Interviewer: The target is a GNAT family acetyltransferase from Anaerofustis, possibly just one domain of it: MIIKKADKSDIKELKDIRIKFLKYEFKETIKNNESNIKRELLSYFKEHLNKDFYAYIALEGNKIISSAFISISNMPSGVNFINGKIGTVLNVFTVEDFRRQGIAKKLTEKLIEDASYINLDYIELNSTKEGYELYNKLGFKEIKTNYVPMKYDFNNK

The starting design is a 67-residue minibinder: DEEDGISFEVQLSPDKVLYVIFERDDDDPDIYFLFIFTNDDNSDDDAELIISRELFLLLVSFLRSLQ

Where do they meet?

Designer: On a mostly helical face of the target, where I11 and L42 lie among many basic residues: K8, K12, K15, K38, R39, K46 and the loop residue K51. The binder covers it with strands and acidic loops. All structures and binding effects here come from a prediction model, not from laboratory tests.

Interviewer: Each trial changes the incumbent, the best binder so far. What does D46N do? This loop aspartate forms a salt bridge with the target's K46.

Designer: The predicted effect is neutral. Asparagine holds no steady contact, so that bridge seems dispensable.

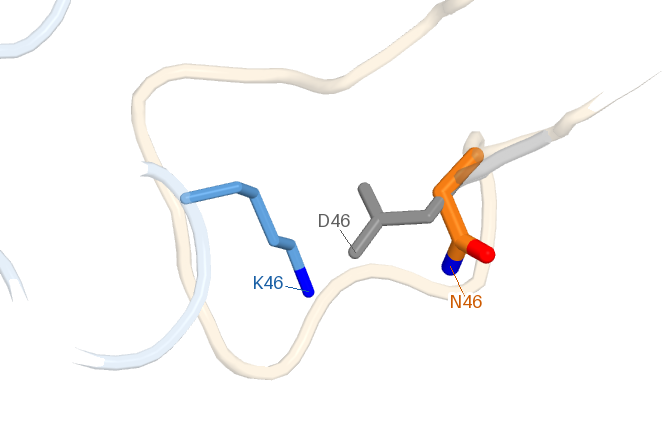
D46N beside the target's K46, with the old side chain gray, the new one orange and target residues blue. Only one of the repeated predictions is pictured each time, with dashes for its possible hydrogen bonds; some don't hold up in repeat predictions, and the text doesn't count them.

Interviewer: And D41Y/E48D? Loop residue D41 pairs with the target's K8 and K51, while E48, in strand 4, grazes its S43.

Designer: It comes out level in the prediction. Y41 lies against the target's K8, N50 and K51, hydrogen bonding to the latter two, and D48 pairs with its K46. These contacts may offset the lost bridges.

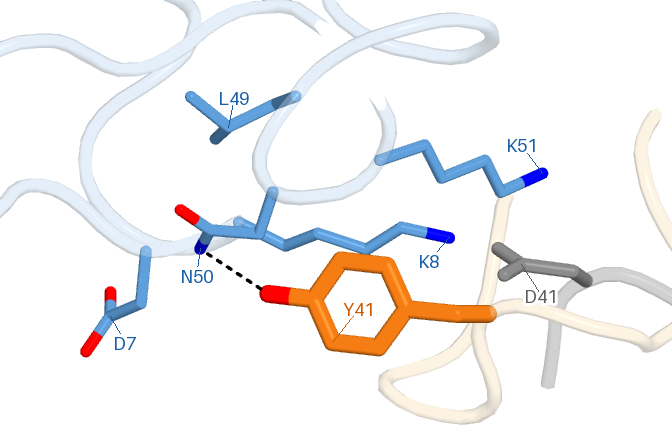
D41Y with the target's K8, N50 and K51.

Interviewer: F35, in strand 3, rests on the target's L42, S43 and K46. What about F35I?

Designer: The prediction hardly moves. Isoleucine still reaches the target's L42 and K46, which suggests an aromatic ring is not required.

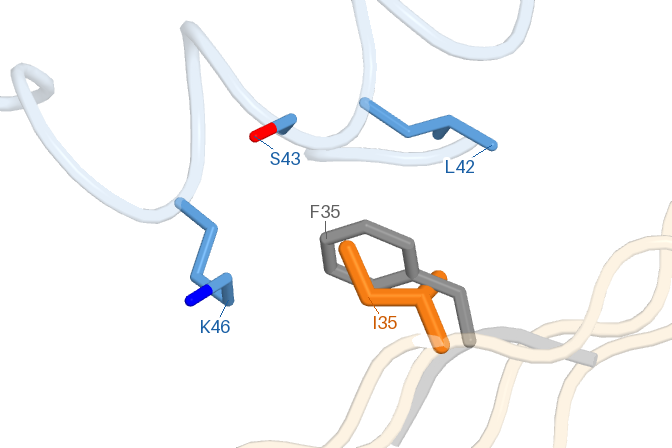
F35I with the target's L42, S43 and K46.

Interviewer: Next is D26S. This loop aspartate hydrogen bonds to the target's S35 and pairs with K38, but also sits against its acidic E34.

Designer: It comes out ahead in the prediction and becomes the incumbent. Serine still touches the target's E34 and hydrogen bonds to S35. Removing the repulsion probably outweighs losing the salt bridge.

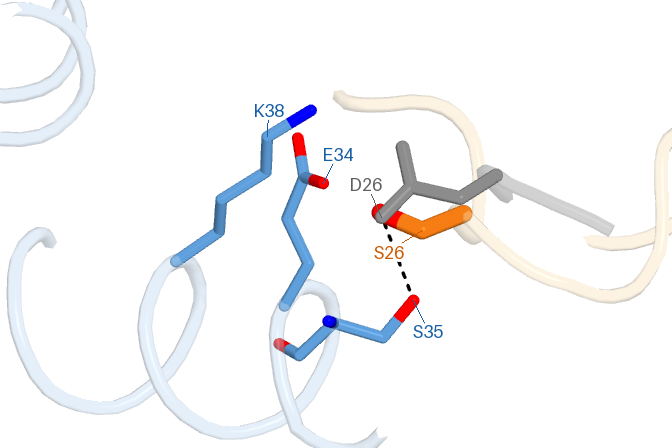
D26S with the target's E34, S35 and K38.

Interviewer: How does E9T fare? The glutamate, in strand 1, only brushes the target's S9.

Designer: There is no appreciable predicted effect. Threonine makes equally faint contact, so the interface changes little there.

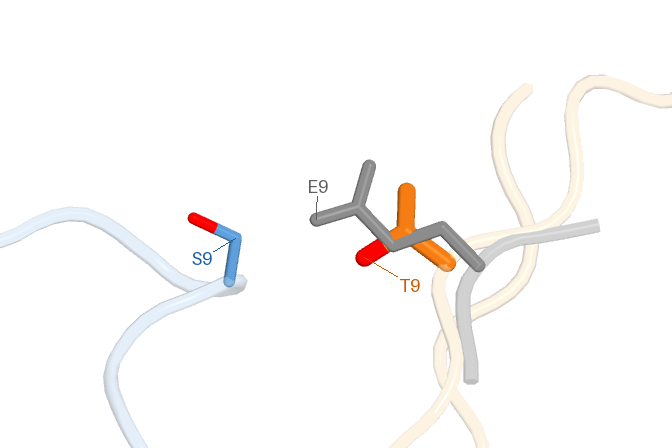
E9T beside the target's S9.

Interviewer: Take D41P. In the incumbent, D41 pairs with the target's K8 and leans on K51.

Designer: The predicted effect is negative. Proline loses the bridge and scarcely reaches the target's K51. Unlike tyrosine, it offers little in exchange, and it may also constrain the loop.

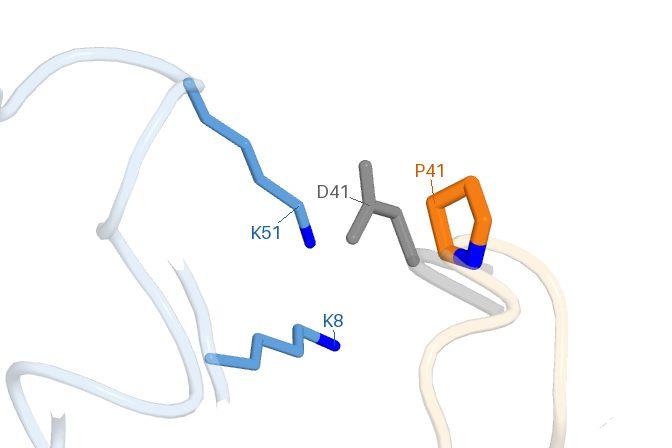
D41P with the target's K8 and K51.

Interviewer: What about I6V, in strand 1, where isoleucine just skims the target's K12?

Designer: The two designs are about even in the prediction. Valine skims the same lysine, and the missing methyl group apparently matters little.

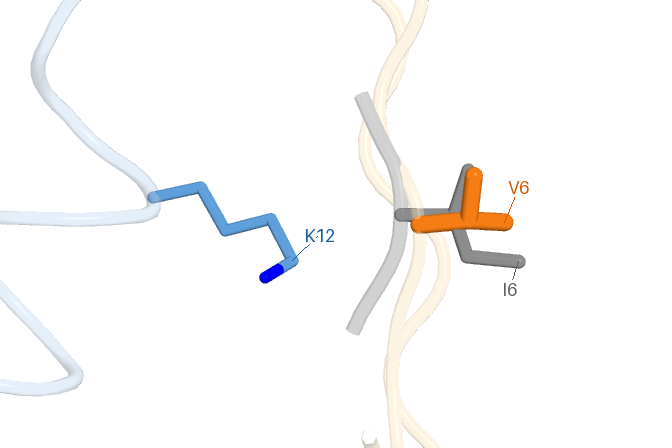
I6V beside the target's K12.

Interviewer: Now F35Y/F37L, both in strand 3. F35 currently contacts the target's R39 and L42, and F37 covers its K8, I11 and K46.

Designer: The pair comes out far behind in the prediction, with no reliable placement of the binder. A hydroxyl may suit the hydrophobic patch poorly, or leucine may cover too little of it. This trial cannot separate the two.

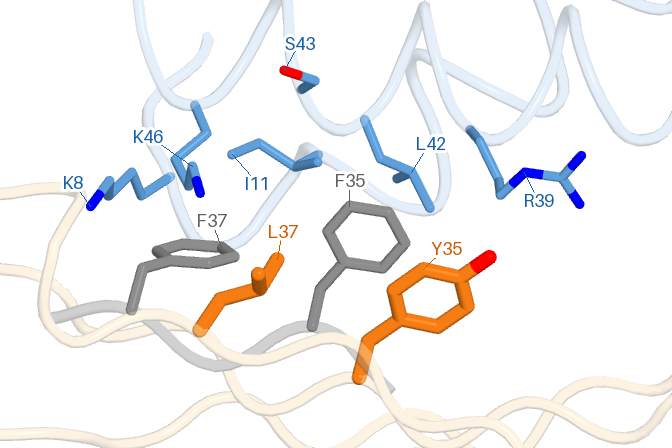
F35Y/F37L with the target's K8, I11, R39, L42, S43 and K46.

Interviewer: And F35M, replacing that same ring against the target's R39 and L42?

Designer: The predicted effect is positive, and it is carried forward. Methionine settles on the target's L42 and K46. Binder F33 also reaches L42, and binder D25 gains a bridge to the target's R39, though S26 loses a hydrogen bond. A flexible hydrophobic chain may let its neighbors fit better than phenylalanine or branched isoleucine does.

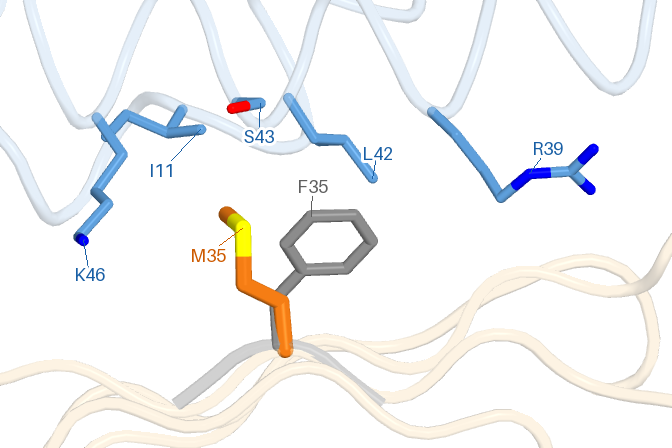
F35M with the target's I11, R39, L42, S43 and K46.

Interviewer: What happens with I6V/E23D/L49E/S65T? E23, in strand 2, bridges the target's K15 and K38 near its acidic D16. I6 skims the target's K12, while L49 in strand 4 and S65 in the helix make no lasting contact.

Designer: Together they come out ahead in the prediction, and the incumbent takes all four. D23 keeps both bridges, V6 remains marginal, and E49 and T65 stay off the target. The binder's R24 backbone gains a hydrogen bond to the target's K38, and binder S26 gains one to E34. The shorter acid may draw this stretch closer, but no single change can be credited.

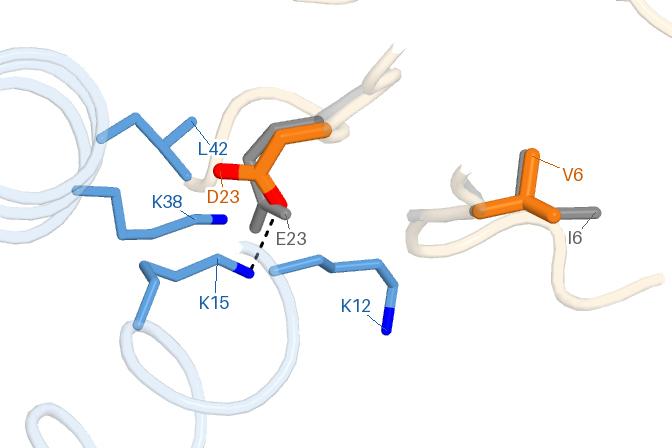
E23D and I6V with the target's K12, K15, K38 and L42.

Interviewer: I50, in strand 4, lies against the target's R39. What does I50F do?

Designer: The predicted effect is strongly negative, and the model finds no dependable pose. The ring may be hard to accommodate in this particular design, though there are no contacts to confirm that.

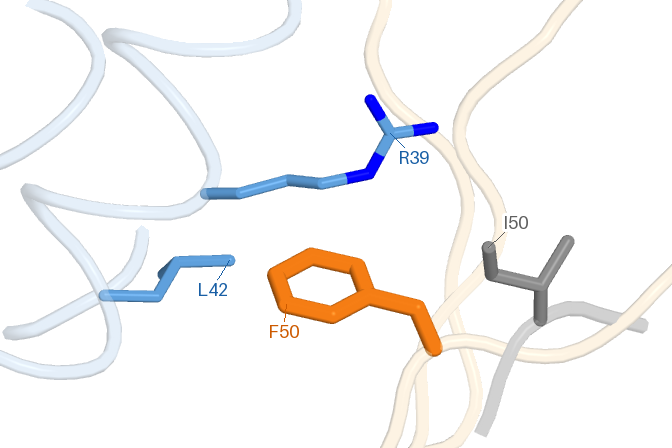
I50F with the target's R39 and L42.

Interviewer: What about the reversal, S26D? The serine now hydrogen bonds to the target's E34, S35 and K38.

Designer: It falls far behind in the prediction, leaving the binding mode uncertain. Aspartate would put a negative charge back beside the target's E34. The starting design accommodated that, so the intervening changes may have made this loop less forgiving.

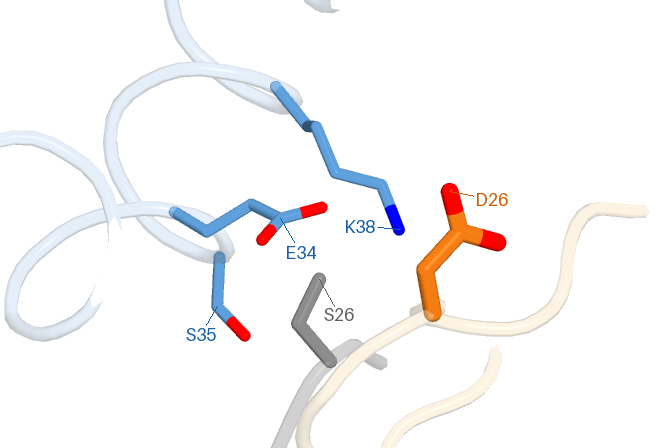
S26D laid onto the earlier design's pose, with the target's E34, S35 and K38.

Interviewer: And E9R, with the glutamate now resting on the target's S9?

Designer: The predicted effect is negligible. Arginine only grazes that serine, and binder T38 loses its backbone hydrogen bond to the target's K8. Charge at binder position 9 seems unimportant.

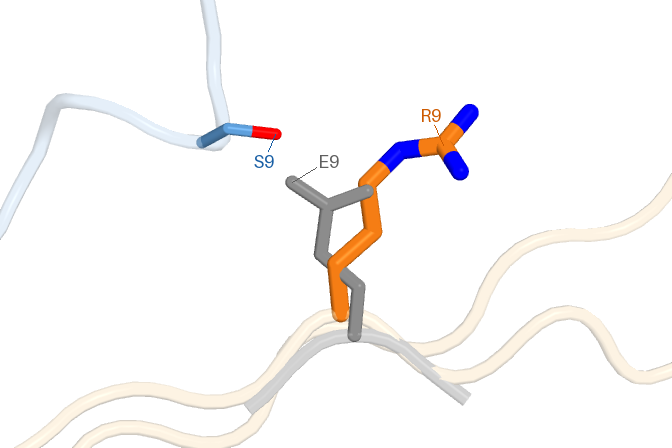
E9R beside the target's S9.

Interviewer: Consider T38I/I50V. T38, in strand 3, makes that backbone bond to the target's K8, and I50 contacts its R39.

Designer: This comes out behind in the prediction. I38 has no stable contact, and V50 hardly reaches the target's R39. The previous trial lost the backbone bond without evident cost, so reduced packing on the arginine is a plausible cause, though neither change is isolated.

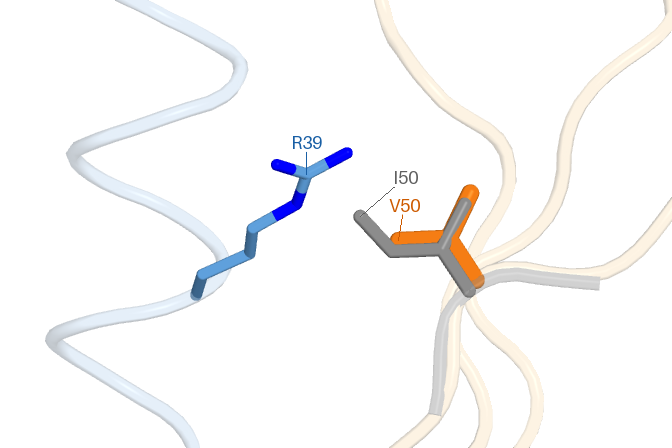
I50V beside the target's R39.

Interviewer: How about E9D, shortening the acid that rests on the target's S9?

Designer: The predicted effect is large and negative, with no trustworthy pose. The contacts do not explain it. Aspartate favors strands less than glutamate, threonine or arginine, so the trouble may lie in the binder's own fold.

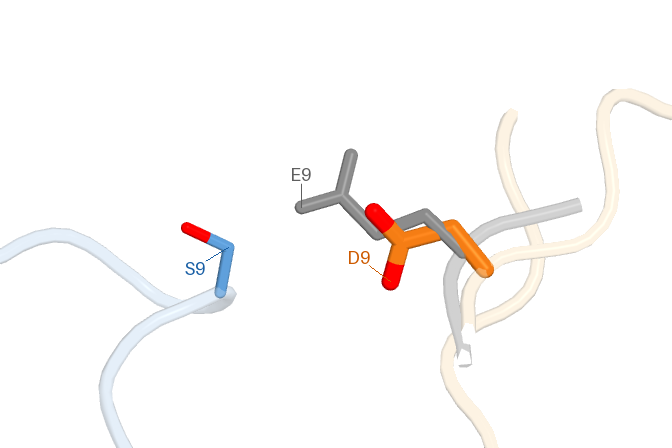
E9D beside the target's S9.

Interviewer: Next, D25Y. This loop aspartate hydrogen bonds to the target's S35 and pairs with R39.

Designer: It comes out well behind in the prediction, by a large margin. Tyrosine manages only a backbone bond to the target's S35. Binder E48 picks up the arginine, but D23 and R24 lose the target's K38, and S26 loses its bond to E34. The small acid appears to support the whole local network.

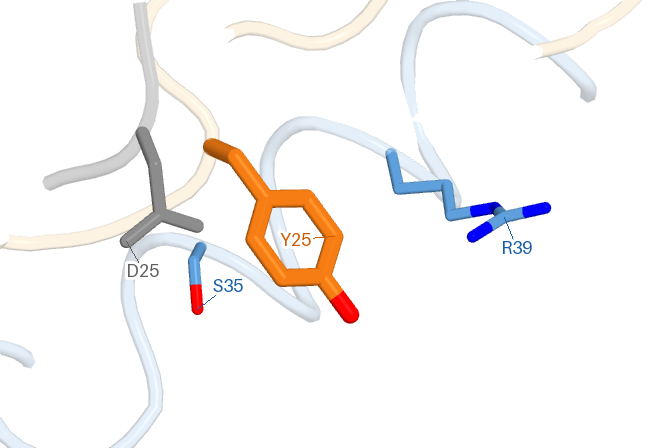
D25Y with the target's S35 and R39.

Interviewer: What of D41G/E48N? D41 bridges the target's K8 and K51, and E48 grazes its S43.

Designer: The predicted effect is sharply negative, and the binder has no settled position. Two acids disappear opposite a basic surface, and glycine may loosen the loop. Either change could be responsible.

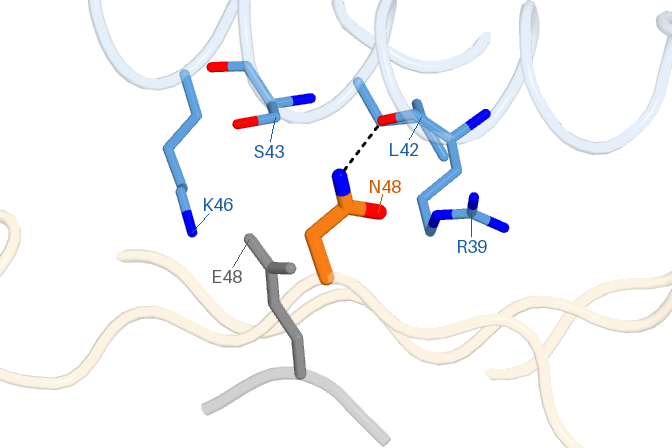
E48N with the target's R39, L42, S43 and K46.

Interviewer: And E9T/L58A? E9 rests on the target's S9, while L58, in the helix, has no regular contact with the target.

Designer: The pair comes out ahead in the prediction and is kept. T9 only brushes the target's S9, A58 stays clear, and binder T38 loses its backbone bond, so contacts do not account for the gain. E9T alone was neutral in an earlier incumbent, which hints at a role for L58A without isolating it.

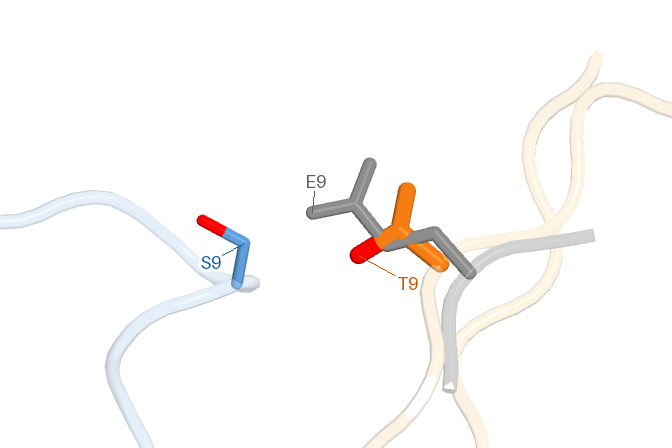
E9T beside the target's S9.

Interviewer: What about D28N/I50F? Loop residue D28 makes no steady contact, and I50 still lies on the target's R39.

Designer: It comes out roughly level in the prediction, so the incumbent stays. N28 remains off the target, and F50 rests on its R39. The ring that fared so badly before is tolerated here, perhaps because of D28N or the newly adopted E9T/L58A.

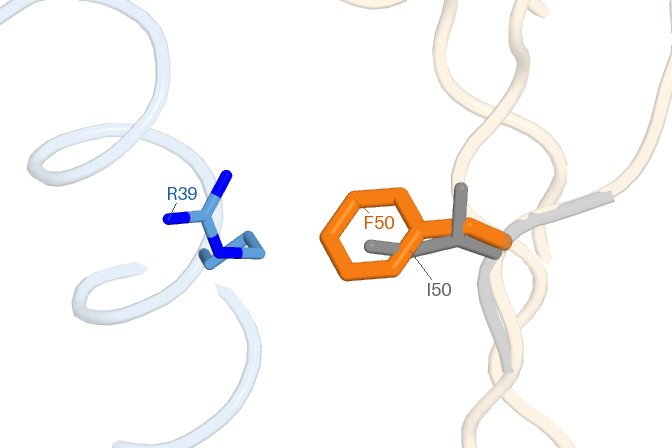
I50F beside the target's R39.

Interviewer: Which design is best overall?

Designer: The one carrying I6V/E9T/E23D/D26S/F35M/L49E/L58A/S65T. It comes out far ahead of the start in the prediction, with a confidently modelled interface.

Its sequence is: DEEDGVSFTVQLSPDKVLYVIFDRDSDDPDIYFLMIFTNDDNSDDDAEEIISRELFLALVSFLRTLQ

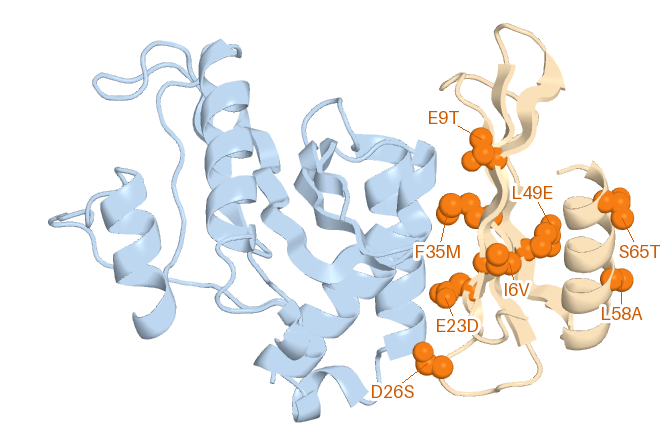
The final complex, with the target pale blue, the binder pale orange and side chains that differ from the start as orange spheres.

Interviewer: So what does this target want from a binder?

Designer: The predictions favor a hydrophobic center ringed by acids and small polar residues. Binder I21, F33, M35 and F37 cover the target's I11 and L42 and the neighboring lysine and arginine chains, with methionine the best option tried at 35. Binder S7 and Y19 extend the contact to the target's K12, K8 and S9, although neither was varied. At binder position 50, they favor a hydrophobic side chain that reaches the target's R39, with isoleucine more dependable than phenylalanine.

Around that center, the favored design pairs binder D23 with the target's K15 and K38, D25 with its R39, and D41 with its K8 and K51. Binder position 26 prefers a small neutral hydrogen bonder, serine, beside the target's E34 and S35. The bridge from binder D46 looks optional.

The predictions disfavor aspartate at binder positions 9 and 26, tyrosine at 25 and proline at 41, along with the combinations F35Y/F37L, T38I/I50V and D41G/E48N. Acids generally suit this basic face, provided they stay clear of the target's E34.